# Substitutions in a minibinder against a Geobacteraceae Rhs protein

An exposed β-strand poses a double chemical problem: its backbone needs hydrogen-bond partners in the proper register, while the side chains beside it mix greasy, polar and charged groups. The site studied here, on the type IV secretion protein Rhs from Geobacteraceae (possibly a single domain of it), consisted of such strands and their adjoining loops. All structures and binding outcomes were computed, not measured.

Target sequence: MVTVKDPAGNSRTQTRNEEGQLIGEQDHTGSKTLTVGYLGGGARILTDADGNTTKEYRDTWDNLTKRIDPEGGITQYSYNTNGKPINITDAENSATAISYDPSGSLPTQITRAQGSADQTVTTFNYTTRAS

Starting binder, 87 residues: SEEEDEKMTEATLDVKEISKKPTIEMTIEIGKSKRDVDRILEILGDLFVENEIESEDDLEELIEKFKEEIGDDPDVSISYKFEEKKN

The two are predicted to dock like this:
């Protein structure tokens, strides 16, 4: 159990399972503000104070691959070997594709709304020199 | 300290958006070791992936998040030119 205090002295308490994973959070009144259920296979369910649920799915490297919001909207993600996102498809089925430099860590191009009339392409040029 | 023995690296990031959104030309100069430059550029790149920029306010917010992540650092300077589209 971990307690965190804000500048006004209000505390919130986090509860973790034996594996150290977050399973709950309470505000300074003792009211639950978050509950996390672990379903196996990388799946988890997060419930907020209002009872809204979010479902999350993770791969074996703990990267988030799918999120289902309380309204049922689905966002999907894929990653390169450095854990950087290379594709994101949002709940409106709008796809974002990201390209990286040879290190796999610095984005060089972001294509948003891929394949639609609203498609944008943002490019990044990195220049370095020893000074 | 050994800071004078480290190679200082200047890095420039040129961001160009093509089509209907505003044009951003940003220069960030980083007078630090290559390891520190790579880390700082990775932070900035992650922010651009996570935040779509449609207005100058969006860019200013991104820059503020960036400054919060790297801290107040005199060896990092940012300049930009933001060109708003009228359509």
């Amino acid at each position: 159990m971990v307690t965190v205090k804000d500048p006004a002295g209000n505390s919130r308490t986090q509860t973790r399972n034996e594996e150290g994973q977050l399973i709950g959070e309470q505000d300074h009144t003792g009211s639950k503000t978050l509950t996390v259920g672990y379903l196996g296979g990388g799946a988890r369910i997060l419930t907020d104070a209002d009872g809204n649920t979010t479902k999350e799915y993770r791969d074996t490297w703990d990267n988030l691959t799918k999120r289902i919001d309380p309204e049922g909207g689905i966002t999907q993600y894929s990653y390169n070997t450095n854990g950087k996102p290379i594709n994101i498809t949002d709940a409106e089925n709008s796809a974002t594709a990201i390209s990286y430099d040879p290190s796999g860590s610095l984005p060089t191009q972001i294509t948003r709304a891929q394949g639609s009339a609203d498609q944008t392409v943002t490019t990044f040029n990195y220049t370095t020199r020893a000074s | 300290s050994e800071e004078e023995d480290e190679k200082m690296t200047e890095a420039t990031l040129d961001v160009k958006e093509i089509s209907k959104k505003p044009t951003i030309e940003m220069t960030i100069e980083i007078g630090k070791s290559k390891r520190d430059v790579d880390r700082i550029l990775e932070i900035l790149g992650d922010l651009f992936v996570e935040n779509e920029i449609e207005s100058e306010d969006d860019l200013e917010e991104l820059i503020e998040k960036f400054k919060e992540e790297i801290g107040d650092d005199p060896d990092v300077s940012i300049s930009y030119k933001f060109e708003e589209k009228k359509n």

In the starting model, the binder's first strand paired with the target strand from V121 to T127, while its second helix lay against target residues including K84, I98, I110 and R112. Each candidate carried substitutions in the binder and was compared with the working design, the best up to that point.

## 1. E10I

E10I was predicted to improve binding. Glutamate had rested against target R129 and S131, whereas isoleucine lay against Y126, whose aromatic ring plausibly suited a nonpolar neighbour. This became the working design.

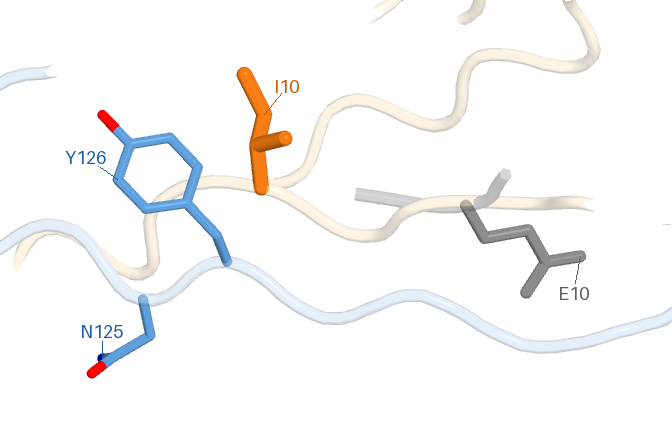
E10I near target N125 and Y126, with the old binder overlaid on the new pose; in close-ups, old side chains are gray, new ones orange and target residues blue. Throughout, dashed lines are the polar contacts of just the one model drawn; only those that persist from model to model count as bonds in the text.

## 2. I18R + V49A + E50R

This candidate scored far below the working design. No reliable pose emerged. Binder I18 had contacted target Q119, V49 had covered I98 and I110, and E50 had grazed R112. Shrinking a hydrophobic contact and placing arginine near arginine could both have hurt, but neither was tested alone.

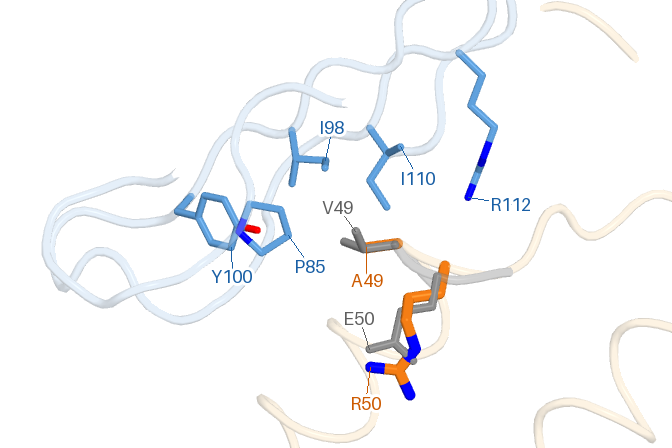
V49A and E50R near target I98, I110 and R112.

## 3. T9G + E52P

With T9G + E52P, the binder was more likely to bind, by the model, and both were kept. Glycine lost threonine's hydrogen bonds to target T127, while proline preserved the contact with R112. Binder E17 and V49 gained contacts with target T120 and P107, though K21 and L41 each lost one. Proline may have stiffened its loop, but the contacts did not clearly explain the gain.

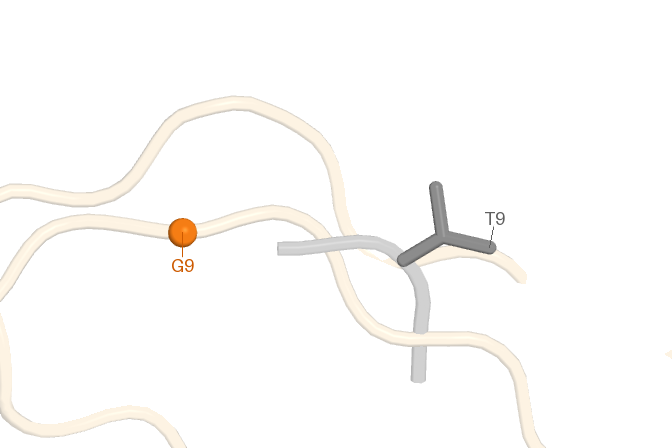
T9G, with the old binder overlaid on the new pose and no target residue close enough to draw.

## 4. D14N + I18E

The pair was predicted to impair binding. The backbone hydrogen bonds from binder position 14 to target N125 and from position 18 to V121 both disappeared, suggesting looser strand pairing.

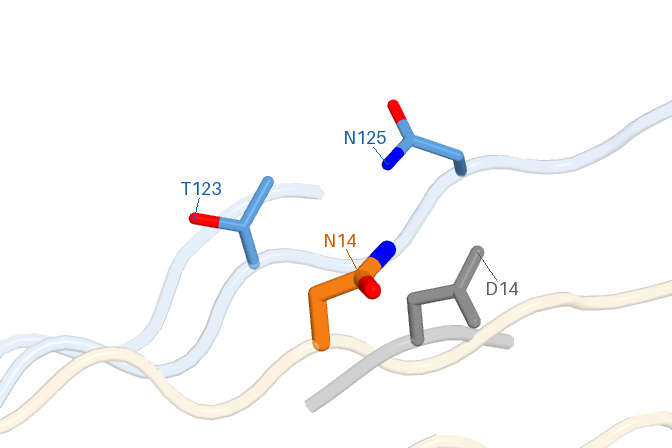
D14N near target T123 and N125, with the old binder overlaid on the new pose.

## 5. D14N + K86L

D14N + K86L scored far below the working design. Asparagine stayed paired with target N125, and binder position 86 had no lasting target contact in either form. Binder E17 exchanged target T120 for a hydrogen bond to T122, and V49 left P107, small changes for so large a drop.

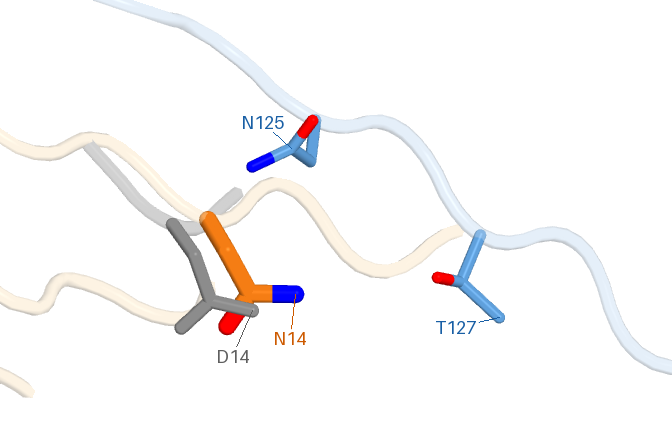
D14N near target N125 and T127.

## 6. D14N

Alone, D14N was predicted to be very harmful, so the preceding drop did not require K86L. The backbone bond to target N125 survived, and only the contact between binder V49 and target P107 was lost. Removing a negative charge may have mattered in this background, but the contacts offered little explanation.

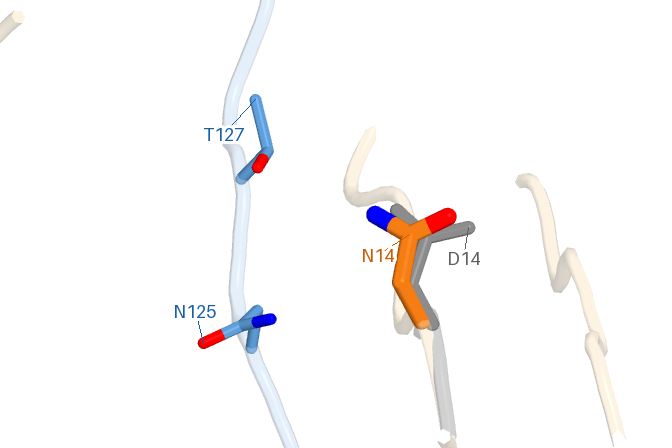
The lone D14N substitution near target N125 and T127.

## 7. L13K + G45P + F48T

These substitutions made the binder much less likely to bind, by the model. No credible complex was found. Binder L13 had covered target F124 and Y126, F48 had leaned on F124, and G45 had skimmed P107 and Y126. Polar replacements probably served these aromatic rings poorly, and proline may have distorted the helix.

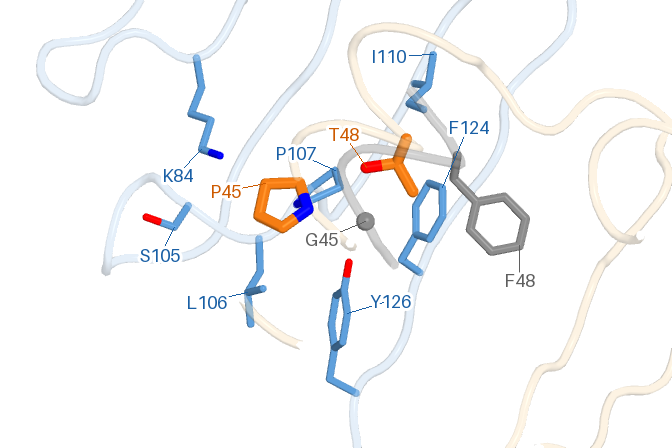
G45P and F48T near target P107, F124 and Y126, with the variant laid onto the earlier pose.

## 8. D38P

D38P was predicted to impair binding severely. Both residues only brushed target L106, so the damage more likely arose within the binder's second helix, where proline cannot donate a backbone hydrogen bond.

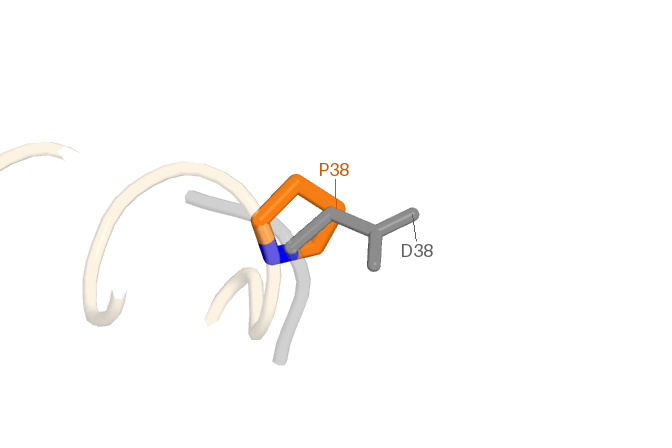
D38P, with no target residue close enough to draw.

## 9. K16I + K20S + L41F

This combination scored below the working design. Isoleucine kept the backbone bond to target T123, serine gave up a faint contact with A117, and phenylalanine reached L106 as well as Y126. Binder I10 gained target R129 while E17 lost T120. The contacts singled out no cause.

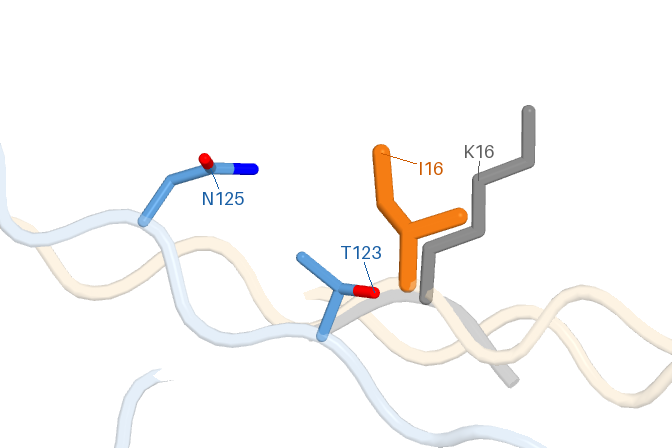
K16I near target T123 and N125.

## 10. A11R + E17I + L41E

The set was predicted to be harmless but no improvement, and was not kept. Arginine formed a hydrogen bond to target T128, which alanine had only grazed, and isoleucine extended from T120 to T122. Glutamate largely gave up leucine's contact with Y126, so gains and losses may have cancelled.

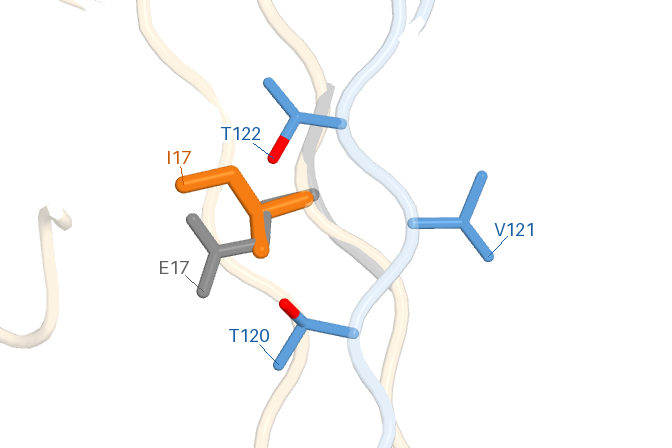
E17I near target T120, V121 and T122.

## 11. D14E + K16N + E17Q

This candidate scored about level with the working design, which stayed in place. Binder positions 14 and 16 remained paired with target N125 and T123, and glutamine moved from T120 to a hydrogen bond with T122. Backbone pairing can accommodate varied side chains, which may explain the tolerance.

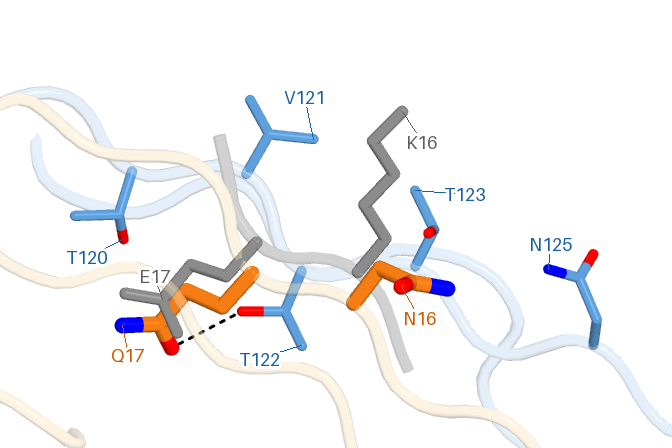
K16N and E17Q near target T122 and T123.

## 12. E17R + F48Y

With E17R + F48Y, the binder was less likely to bind, by the model. Arginine still touched target T120, and tyrosine retained both the contact with F124 and the backbone bond to R112. The charge reversal or the added hydroxyl could have been responsible; the contacts did not distinguish them.

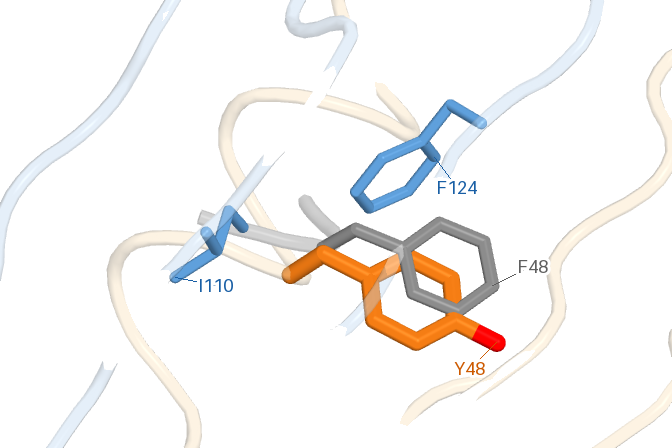
F48Y near target I110 and F124.

## 13. D14S + V15Q + E42Y

Together, these were predicted to be very harmful. Glutamine abandoned valine's contact with target F124 for T122, serine's backbone paired with T123 instead of N125, and tyrosine replaced the salt bridge to K84 with a hydrogen bond. The pose moved and binder I10, T12 and K16 lost their backbone pairing, suggesting a slipped strand register.

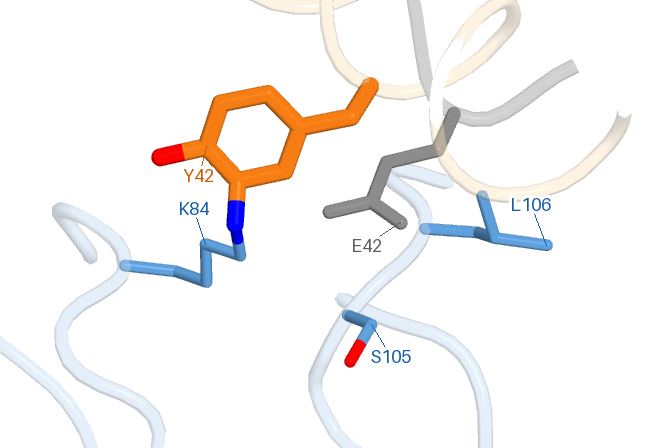
E42Y near target K84, S105 and L106.

## 14. E17Y + K20R + E42W

The candidate scored far below the working design. Tryptophan lay against target S105 and L106, forfeiting the salt bridge to K84. Tyrosine only skimmed T120 to T122, and arginine lost lysine's faint contact with A117. Binder D14 also came unpaired from target N125. The new nonpolar contact apparently could not offset these losses.

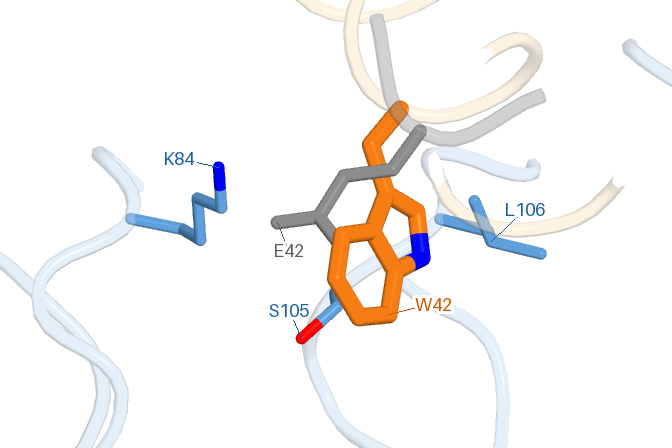
E42W near target K84, S105 and L106.

## 15. A11G + L13A + E17S

These smaller side chains were predicted to impair binding greatly. The model found no dependable pose. The replaced residues had brushed target T127 and T128, covered F124 and Y126, and touched T120, respectively. Losing leucine's cover of the aromatic rings was a plausible cause, although glycine may also have loosened the strand.

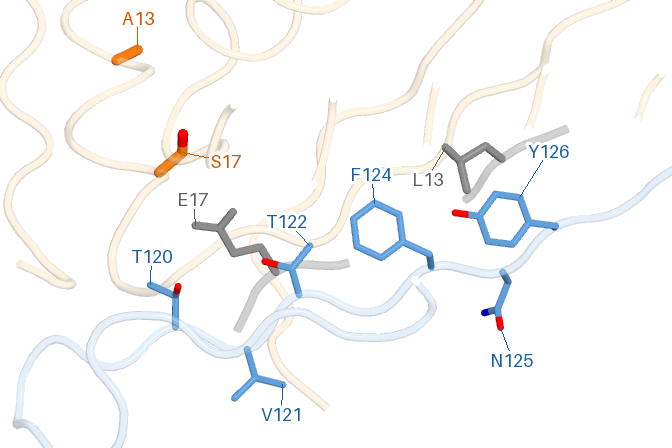
L13A and E17S near target T120, F124 and Y126, with the variant laid onto the earlier pose.

## 16. G9V + D14N + I18E

This combination scored above the working design and replaced it. Valine only grazed target R129 and S131, but neighbouring binder M8 gained a backbone hydrogen bond to S131 and I10 settled against R129. Positions 14 and 18 stayed paired with target N125 and V121.

Only G9V separated this candidate from candidate 4, so it accounted for the reversal in that background. Valine favours β-strands far more than glycine does and may have ordered this end of the strand.

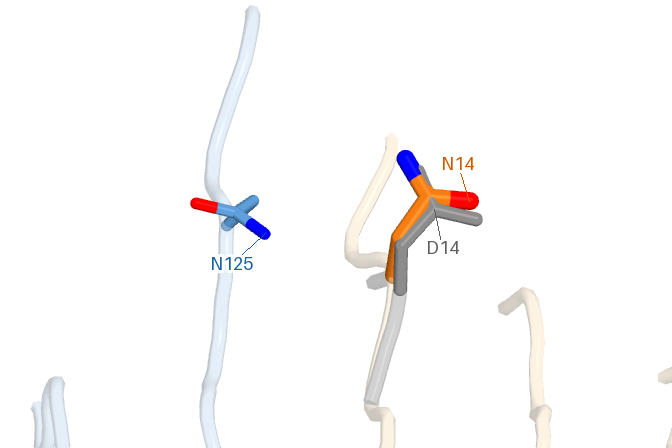
D14N beside target N125.

## 17. G45L + V49Q

G45L + V49Q made binding much less likely, by the model. Leucine reached target I110, where glycine had only brushed P107, while glutamine lost valine's contacts with I98 and I110. The pose shifted, separating binder E42 and D46 from target K84. Added bulk and a polar group at a hydrophobic patch may have displaced the helix.

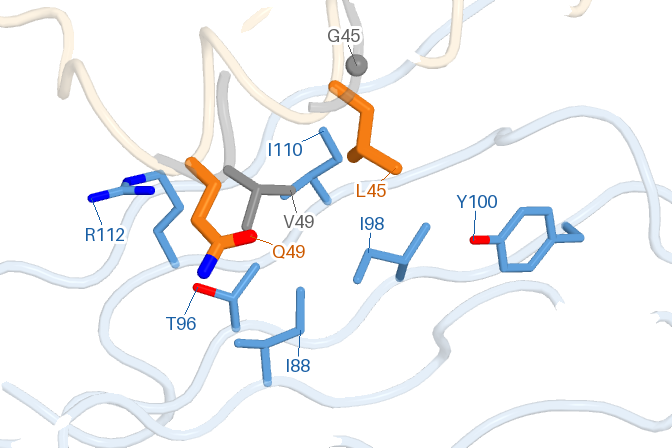
G45L and V49Q near target I98, I110 and R112, with the old binder overlaid on the new pose.

## 18. V9I + V15A

The pair was predicted to be very harmful. Alanine lost valine's contact with target F124 and merely grazed V121, while isoleucine brushed T127 instead of R129 and S131. Binder M8 and I10 lost their backbone bonds to target S131 and R129, suggesting that modest changes in size could unseat the strand's end.

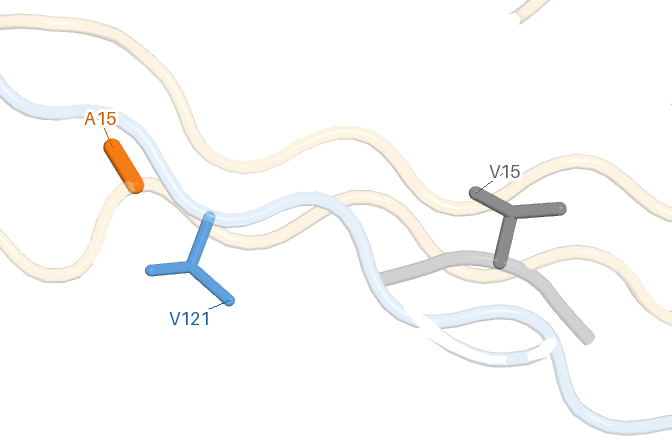
V15A near target V121, with the old binder overlaid on the new pose.

## 19. L41Y

L41Y scored below the working design. Tyrosine kept leucine's contacts with target L106 and Y126 and added a hydrogen bond to the T127 backbone. However, binder M8 and I10 lost contacts at target S131 and R129, so the larger ring may have crowded the neighbouring strand.

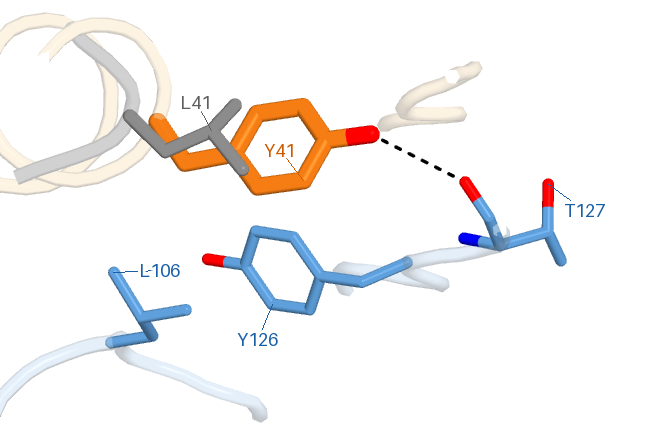
L41Y near target L106, Y126 and T127.

## The final design and what the predictions favoured

Candidate 16 was the best overall, carrying T9V + E10I + D14N + I18E + E52P relative to the start. It scored far above the starting binder, with a confidently modelled interface.

Final sequence: SEEEDEKMVIATLNVKEESKKPTIEMTIEIGKSKRDVDRILEILGDLFVENPIESEDDLEELIEKFKEEIGDDPDVSISYKFEEKKN

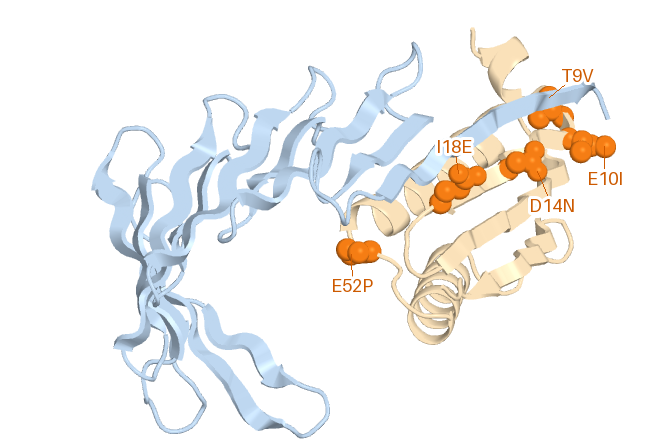
The final complex, with the target pale blue, the binder pale orange and side chains that differ from the start as orange spheres.

The predictions favoured a binder strand paired in register, with positions 10, 12, 14, 16 and 18 bonded to the backbone of target R129, T127, N125, T123 and V121. Branched, nonpolar residues suited positions 9 and 10. Position 14 depended on context: asparagine was predicted to be harmful alone, yet remained in the best design.

They also favoured hydrophobic cover from binder L13, V15 and F48 on target F124 and Y126, from L41 on L106 and Y126, and from V49 on I98 and I110. Acidic E42 and D46 complemented target K84, while the backbone at positions 48 and 49 bonded to R112.

The predictions argued against proline within the second helix, aromatic residues at 41 or 42, bulk at 45, and smaller or polar residues at 13, 15, 48 and 49. Apart from D38P and L41Y, those warnings rested on combined substitutions and were correspondingly less certain.